Mutating an antibody Fv against a Bordetella HPt domain

A phenylalanine on one of the target's helices is the most distinctive residue of this site, a greasy ring in a surface that also carries arginines, aspartates and a histidine. The target is an HPt domain-containing protein from Bordetella, and the sequence here may be just one domain of it. All structures and outcomes below were computed, and none was measured.

Target: MLLDLQTLAELYPDRAGRCQFLRRAVEILRDDRRDLRRALAGRACARAGDLAHRIQGSVAFLTGQPEQAASLLQPLARAIKQGLPPGSQQVQDIAQAHLLALESTIEKTIGELEP

Starting Fv: VH: QVQLVQSGAEVKKPGSSVKVSCKASGGSISKFAVGWVRQAPGQGLEWVGSVSAFFDTTNYARKFQGRVTITADKSSNIAYMELTSLRFEDTAVYYCARGLIPFTRSPDGRVWILDAVWGQGTTVTVSS VL: QSALTQPPSASGSPGQSVTISCTGTYNDIGGYDLVSWYQQHAGKVPKLMIFEVSNRPSGVPDRFSGSKSGNTASLTVSGLQAEDEADYYCSSVDVSKDVTVFGGGTKLTVL

Computed backbone of the complex, before any changes:
């Protein structure tokens, strides 16, 4: 998934501001992803549902692609509503892997913005 | 760059309803929240509520609960605020503004802050 | 009543610094970095001066700065100029209620 650099430049016209924003964004996304993993492991479905919904919004904002964010997170949200039936681990692993890749993309972009 | 353009001034009678529009250009309302703020003559800024397409949520200030409906129509790129059972004290300028997720440590991530992009305002006058 | 408390007025002479306070609670100011400040000249749309406590949007002069300590946020305007005469509003999110709150506003007079 690619970042919506145009929107970021509109909000943070200078490079330092964009960099600071992206550092905050990757920290929050990483914490939310870890919290989601913990909630899923503990079968805290109400908490996991809230986290999945928040992460979907964060991904949609960062990438500018709400359809892609929904395709990633809606299968997991459905599994959570169903009480995490047997076989739902694959949906969880797919979401985790894509979120890790997005975090890596953010880190790479930060490195390109800093001298 | 995102711009927000609001519908024109309205004069309404007490007990009626008003529906103010907020059209976005230069960006999709599916990518940000739209918040509504009003200002009565000689008074301060007062938050009315917001809508988010990402979270499929609305939030209303408690004093407007039951009288306000805020919606977003993605196909037209227009957000709306409808206020019913109008009273004389609802006379105000009504602003729409872009709301963004603050990427700070927040407990739920559904929190919005209003940024620099505001509509020009819509004057609503409630008069007999 | 405003959820955030601001002094109703402030004043300073050209070249001086003025600080406007905004006091709330842990849930809207103290616990999170969600404070914004708006400048409003008479008859104009509010202009965002500061967001997330201390960040300036592009185009806002560096003589405007924001900070917080405990449950009180502050906007400092240094090197006062005549055009700084305006109403200033703080805003934040009360995370316990998921609502945006505003201060009552401060009328800044440049003497």
């Amino acid at each position: 998934m690619l970042l919506d650099l145009q929107t970021l430049a509109e909000l943070y016209p200078d490079r330092a501001g964009r960099c600071q924003f992206l550092r905050r964004a990757v920290e929050i996304l990483r914490d939310d992803r870890r919290d989601l993993r913990r909630a899923l492991a503990g079968r805290a479905c109400a908490r996991a549902g809230d986290l999945a919904h928040r992460i979907q919004g964060s991904v949609a904002f960062l990438t500018g692609q709400p359809e892609q964010a929904a395709s990633l997170l809606q299968p997991l949200a459905r599994a959570i509503k169903q009480g995490l039936p047997p076989g739902s681990q694959q949906v969880q692993d797919i979401a985790q892997a894509h979120l890790l890749a997005l975090e890596s993309t953010i880190e790479k972009t930060i490195g390109e913005l800093e001298p | 760059q995102v711009q927000l353009v609001q519908s024109g001034a309205e004069v309404k009678k007490p007990g009626s309803s008003v529906k103010v529009s907020c059209k976005a250009s230069g960006g999709s309302i599916s990518k940000f929240a739209v918040g509504w703020v009003r200002q009565a003559p000689g008074q301060g800024l007062e938050w009315v509520g917001s809508v988010s397409a990402f979270f499929d949520t609305t939030n209303y200030a408690r004093k407007f609960q039951g009288r306000v409906t805020i919606t977003a129509d993605k196909s037209s790129n227009i957000a709306y605020m409808e206020l019913t059972s109008l009273r004389f004290e609802d006379t105000a300028v009504y602003y729409c503004a872009r709301g963004l997720i603050p990427f700070t440590r927040s407990p739920d991530g559904r929190v919005w802050i209003l940024d620099a992009v505001w509509g020009q305002g819509t004057t609503v006058t409630v008069s007999s | 009543q405003s959820a955030l408390t601001q002094p109703p007025s402030a004043s300073g002479s050209p070249g001086q610094s003025v600080t406007i306070s905004c006091t709330g609670t842990y849930n809207d100011i103290g616990g999170y970095d969600l404070v914004s400040w708006y400048q409003q000249h008479a008859g104009k749309v509010p202009k965002l001066m500061i967001f997330e406590v201390s960040n300036r949007p592009s185009g806002v002069p560096d003589r405007f700065s924001g900070s917080k300590s405990g449950n009180t946020a502050s906007l400092t305007v240094s090197g006062l100029q005549a055009e700084d005469e305006a109403d200033y509003y703080c805003s934040s999110v009360d995370v316990s209620k998921d609502v945006t709150v505003f201060g009552g506003g401060t009328k800044l007079t440049v003497l």

Binder residues carry H: or L: for the heavy or light chain, and unprefixed residues are the target's. Numbering runs sequentially along each chain, without an antibody scheme.

At the start, that phenylalanine, Phe61, was met by H:Phe54 from CDR-H2 and by H:Leu100 and H:Phe103 from CDR-H3. Salt bridges joined H:Lys31 to Asp4, H:Arg105 to Asp31 and L:Glu52 to Arg24. Each step was made on, and compared with, the best design up to that point, which I call the working design.

Step 1 was H:Pro107 to Ala in CDR-H3, where the proline only grazed Arg54. Predicted affinity was essentially unchanged, and the working design stayed as it was. Alanine grazed Arg54 too, and H:Arg105 gained a backbone hydrogen bond to it. The loop apparently did not depend on proline's rigidity here.

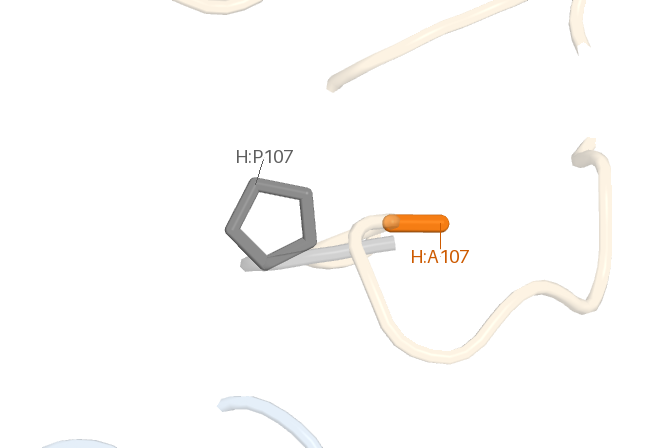
H:Pro107 to Ala, with no target residue near enough to draw; close-ups show the old side chain in gray, the new one in orange and target residues in blue. Dashes in these pictures mark polar contacts in a single prediction; the description keeps to bonds found in a majority of the models.

Step 2 combined H:Pro107 to Asp with L:Ser58 to Tyr in CDR-L2. The old residues lightly brushed Arg54 and Pro13, respectively. The pair gave lower predicted affinity and was dropped. No reliable binding mode emerged, so the contacts offer no explanation, and either the new charge or the new bulk could have been responsible.

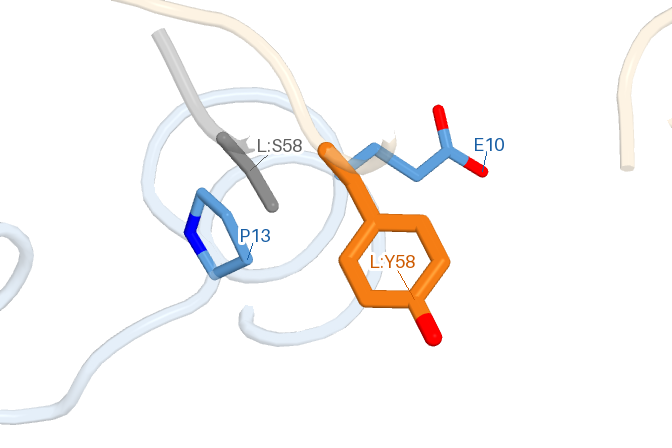
L:Ser58 to Tyr, shown with Glu10 and Pro13.

Step 3 replaced two rings, with H:Phe54 to Val and H:Phe103 to Thr. The first had rested on Ala60 and Phe61, and the second on Phe21, Ala25, Ser58, Phe61 and Leu62. Predicted affinity fell, and neither mutation was kept. The Fv could not be placed with confidence. Shrinking both side chains, and making one polar, probably left too little cover for this hydrophobic patch.

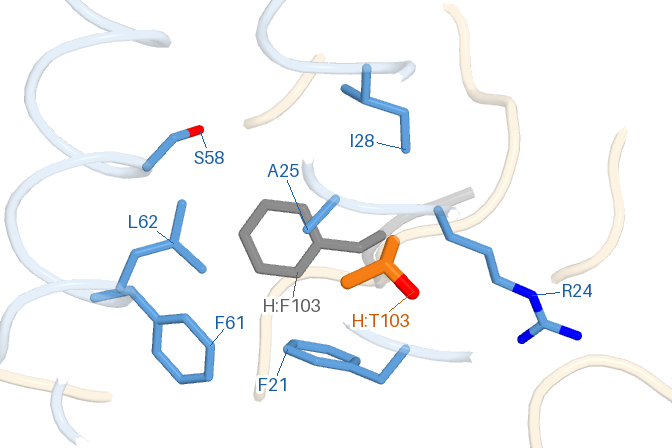
H:Phe103 to Thr overlaid on the earlier pose, among Phe21, Ala25, Ile28, Phe61 and Leu62.

Step 4 tried H:Phe54 to His alone, changing the ring that lay against Ala60 and Phe61. This variant was set aside with lower predicted affinity. Its placement was uncertain, but histidine is smaller and more polar than phenylalanine, and those nonpolar side chains would offer its nitrogens no hydrogen-bond partner.

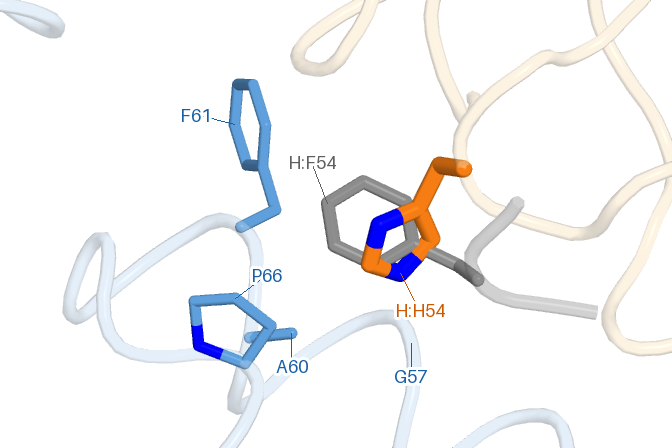
H:Phe54 to His beside Gly57, Ala60, Phe61 and Pro66.

Step 5 paired H:Arg105 to Gly with L:Glu52 to Asp, altering the residues that formed salt bridges with Asp31 and Arg24. Predicted affinity came out lower, and both were discarded. There was no trustworthy structure to inspect. Glycine removes one charge outright and aspartate shortens the reach of the other, so either bridge may have been the costly one.

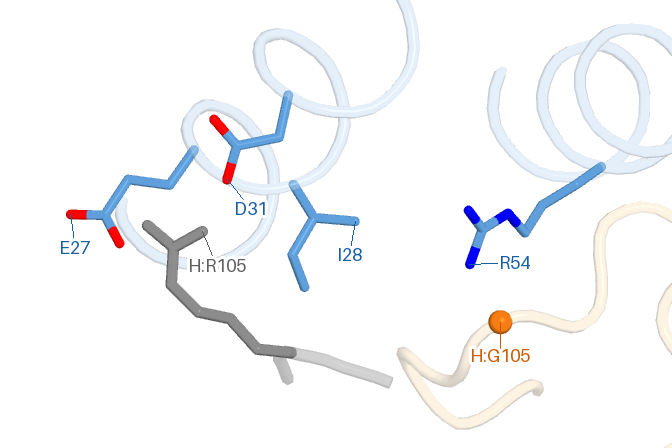
H:Arg105 to Gly overlaid on the earlier pose, near Glu27, Ile28, Asp31 and Arg54.

Step 6 made two CDR-H3 mutations, H:Ile101 to Leu and H:Arg105 to Lys. The isoleucine had only skimmed Gly57 and Phe61, while the arginine paired with Asp31. Predicted affinity was much higher, and this became the working design. Leucine settled against Phe61, and lysine kept the salt bridge while lying along Ile28 and Asp31. Elsewhere, H:Phe32 met Leu11, H:Trp112 met Phe61, and the H:Pro107 backbone hydrogen-bonded to Arg54. Keeping the chemistry while changing the shapes seems to have let the loop sit closer, though the credit belongs to the pair.

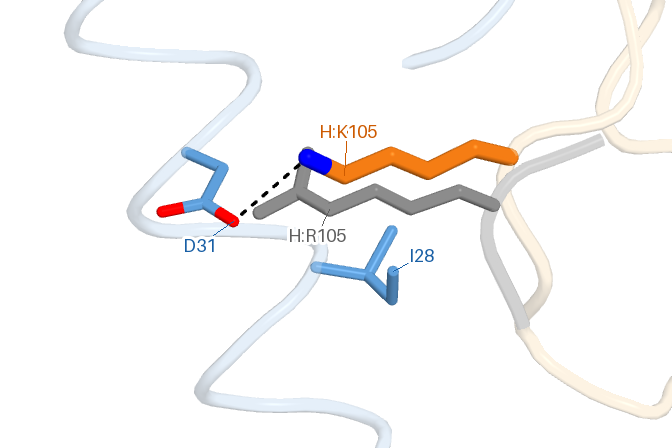
H:Arg105 to Lys with Ile28 and Asp31, the old binder overlaid on the new pose.

Step 7 was H:Gly109 to Tyr, at a CDR-H3 position in faint contact with Arg54. Predicted affinity dropped sharply, so glycine stayed. The tyrosine found no lasting partner, and contacts were lost between H:Lys105 and Ile28, H:Arg110 and His53, and H:Trp112 and Phe61. Glycine permits backbone angles that other residues resist, so the likely cause was a disturbed loop.

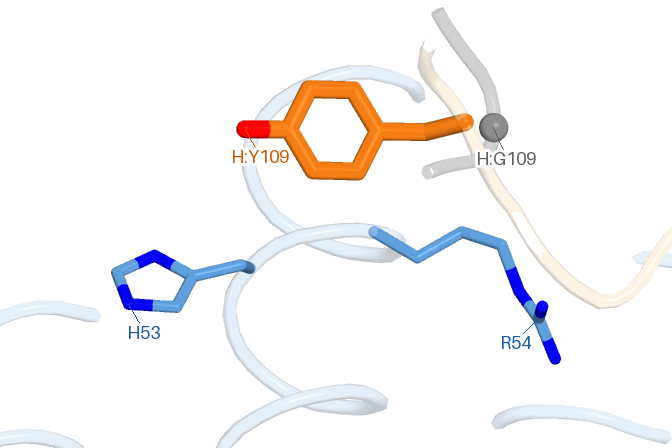
H:Gly109 to Tyr near His53 and Arg54.

Step 8 combined H:Lys31 to Met in CDR-H1 with H:Asp108 to Lys in CDR-H3. The original lysine bridged to Asp4 and leaned on Thr7, and the aspartate sat at the fringe of His53 and Arg54. With far lower predicted affinity, the variant was rejected. The model gave it no dependable position. Methionine cannot form the salt bridge, and the new lysine would bring positive charge toward Arg54, so both are plausible causes.

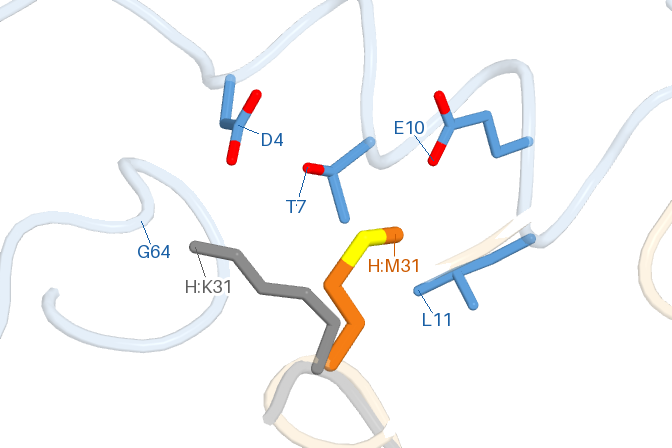
H:Lys31 to Met overlaid on the earlier pose, with Asp4, Thr7, Glu10, Leu11 and Gly64.

Step 9 introduced H:Leu101 to Lys and H:Lys105 to Pro. The leucine had lain on Phe61, and the lysine had engaged Ile28 and Asp31. Predicted affinity was much lower, and the working design was retained. The new lysine lay against Gly57 and Phe61, but proline merely brushed Arg54 and the Asp31 bridge was gone. Although H:Phe103 reached Ile28, H:Pro107 lost its hydrogen bond to Arg54 and H:Arg110 no longer rested on His53. Charge had moved from an acidic partner to a greasy one while the backbone was stiffened, and any of that could have hurt.

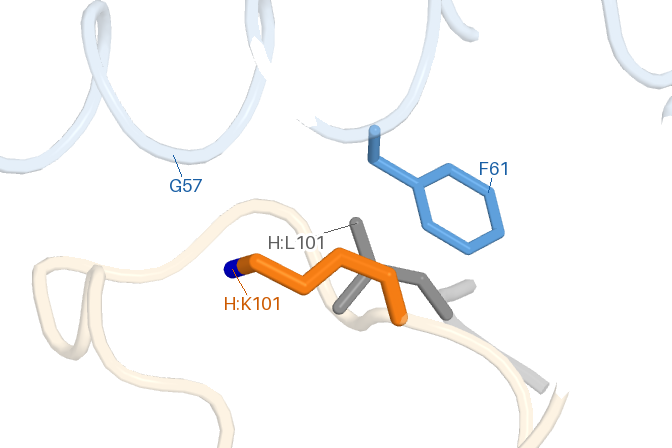
H:Leu101 to Lys next to Gly57 and Phe61.

Step 10 took H:Phe54 to Trp and H:Leu100 to Arg. The phenylalanine covered Ala60 and Phe61, and the leucine touched Leu11 and Tyr12. A large fall in predicted affinity ruled the pair out. No convincing complex was modelled. Tryptophan may have been too bulky, or arginine poorly suited to a hydrophobic contact, and this step could not separate the two.

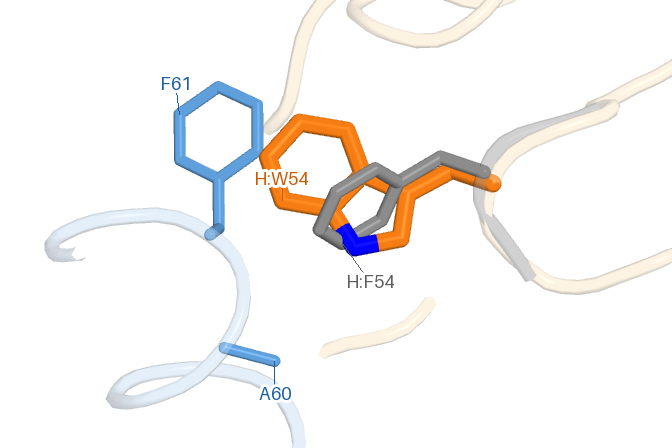
H:Phe54 to Trp overlaid on the earlier pose, with Ala60 and Phe61.

Step 11 joined H:Phe32 to Tyr in CDR-H1 with H:Leu101 to Ile, a return to the starting residue. The outgoing side chains contacted Leu11 and Phe61, respectively. Predicted affinity was lower, and neither was adopted. Isoleucine still lay on Phe61 and H:Phe54 picked up Gly64, but tyrosine held no consistent contact. Its hydroxyl may have been unwelcome near Leu11, although isoleucine's different branching could also have contributed.

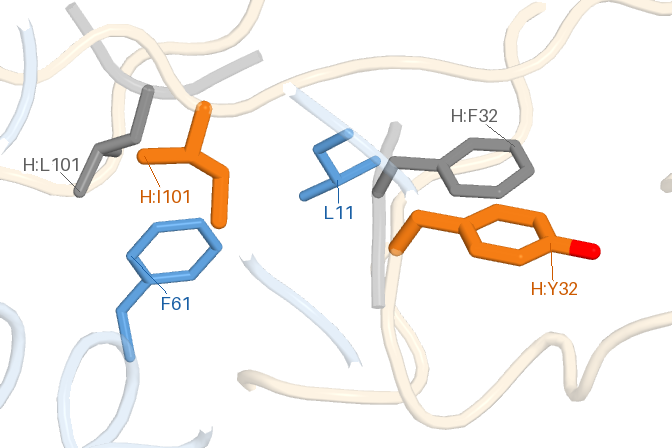
H:Leu101 to Ile and H:Phe32 to Tyr, with Leu11 and Phe61.

Step 12 was H:Arg110 to Tyr in CDR-H3. The arginine rested on His53 and hydrogen-bonded to its backbone. Predicted affinity hardly moved, and arginine was kept. Tyrosine still lay against His53 without the hydrogen bond, and H:Lys105 lost touch with Ile28. This suggests that a large, flat group served about equally well here with or without a charge.

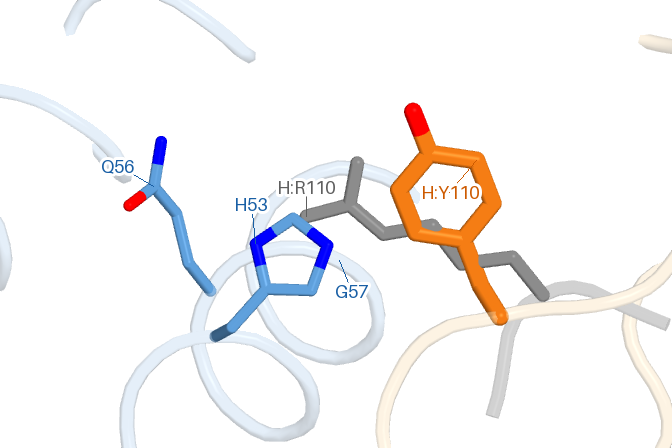
H:Arg110 to Tyr alongside His53, Gln56 and Gly57.

Step 13 changed H:Phe103 to Ile, where the ring was contacting Phe21, Arg24, Ala25, Ser58, Phe61 and Leu62. Predicted affinity was higher, and the mutation joined the working design. Isoleucine kept Phe21, Ala25, Phe61 and Leu62, gave up Arg24 and Ser58, and added Ile28. The backbone hydrogen bond to Arg54 passed from H:Pro107 to H:Lys105, and H:Arg110 reached Gly57. A compact, branched hydrophobe probably fitted between these helices better than a flat ring.

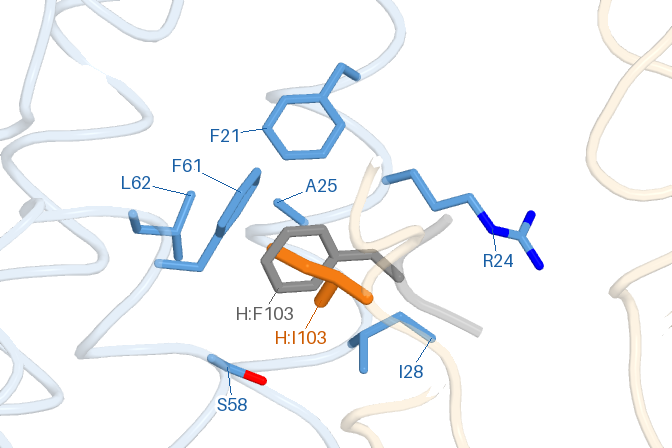
H:Phe103 to Ile among Phe21, Arg24, Ala25, Ile28, Ser58, Phe61 and Leu62.

Step 14 combined H:Ile103 to Phe with H:Asp108 to Lys. The isoleucine occupied the hydrophobic patch just described, and the aspartate by now hydrogen-bonded to His53. The result was far lower predicted affinity, and both were dropped. Phenylalanine lay on Phe21 and Phe61 and made a backbone hydrogen bond to Arg24, while the new lysine had no stable partner. H:Lys105 lost Ile28, and H:Arg110 lost Gly57 and its bond to the His53 backbone. The fall looked larger than simply undoing step 13, which points to an added cost from positive charge near His53 and Arg54.

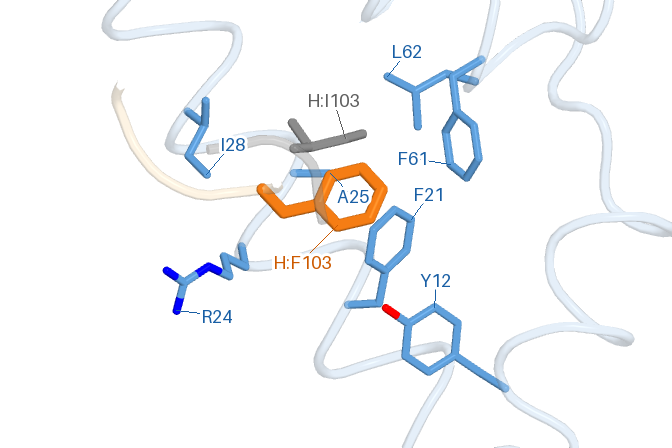
H:Ile103 to Phe with Phe21, Arg24, Ala25, Ile28, Phe61 and Leu62.

Step 15 was H:Thr104 to Val, at a CDR-H3 position with only glancing contact to Ile28 and Arg54. Predicted affinity fell steeply, so threonine remained. The variant had no well-defined pose, and such light contacts do not explain the loss. Valine is nearly the same shape, so the hydroxyl may have been supporting the loop's conformation.

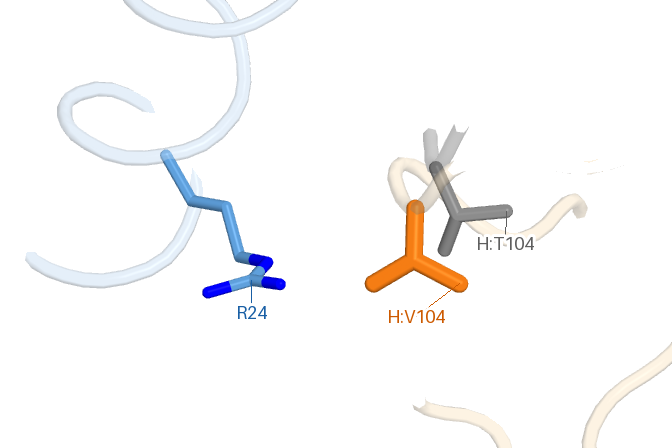
H:Thr104 to Val overlaid on the earlier pose, with Arg24.

Step 16 tested H:Phe54 to Val by itself, replacing a ring that now spanned Ala60, Phe61 and Pro66. Predicted affinity was much lower, and the mutation was not kept. Valine only grazed Ala60 and Pro66, and the Fv shifted. H:Lys31 left Thr7, H:Leu100 left Tyr12, and H:Lys105 lost its backbone bond to Arg54. Valine was presumably too short to reach Phe61 and steady the whole interface.

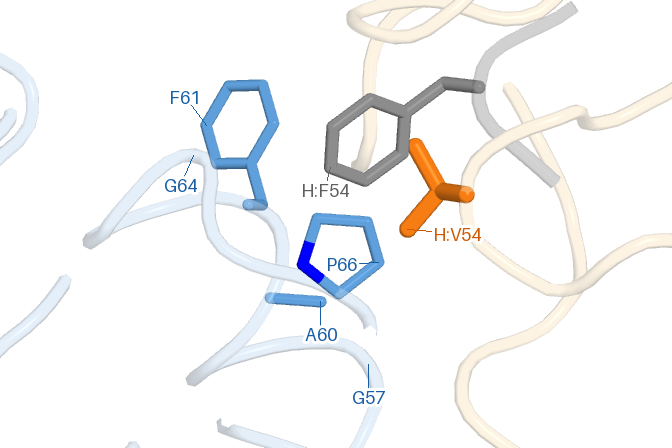
H:Phe54 to Val near Gly57, Ala60, Phe61, Gly64 and Pro66.

The best design overall was the one from step 13, carrying H:Ile101 to Leu, H:Phe103 to Ile and H:Arg105 to Lys. Its predicted affinity was much higher than the starting Fv's, and its interface was modelled with moderate confidence.

Final Fv: VH: QVQLVQSGAEVKKPGSSVKVSCKASGGSISKFAVGWVRQAPGQGLEWVGSVSAFFDTTNYARKFQGRVTITADKSSNIAYMELTSLRFEDTAVYYCARGLLPITKSPDGRVWILDAVWGQGTTVTVSS VL: QSALTQPPSASGSPGQSVTISCTGTYNDIGGYDLVSWYQQHAGKVPKLMIFEVSNRPSGVPDRFSGSKSGNTASLTVSGLQAEDEADYYCSSVDVSKDVTVFGGGTKLTVL

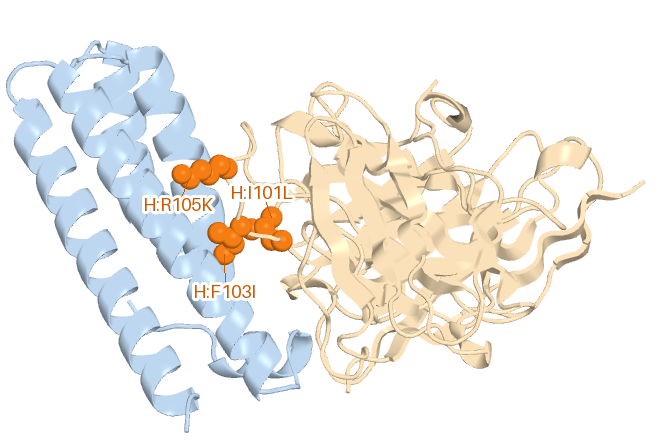
The final complex, with the target in pale blue, the binder in pale orange and side chains that differ from the start as orange spheres.

For this target, the predictions favored a close hydrophobic fit around Phe61. That meant phenylalanine at H:54, which beat both histidine and valine, and isoleucine at H:103, reaching Phe21, Ala25, Ile28 and Leu62. H:Leu101 and H:Trp112 completed the cover, with H:Leu100 on Leu11 and Tyr12. Around that core, the favored design matched charges, with H:Lys105 on Asp31, H:Lys31 on Asp4, and L:Asp33 and L:Glu52 on Arg24, though none of those bridges was tested in isolation.

The predictions also favored keeping H:Thr104 and H:Gly109 despite their faint contacts, whereas alanine at H:107 and tyrosine at H:110 were tolerated. What they argued against was a small or polar residue at H:54 and, less certainly because these came in paired mutations, charge in the hydrophobic contacts, lysine at H:108 and loss of the positive charge facing Asp31.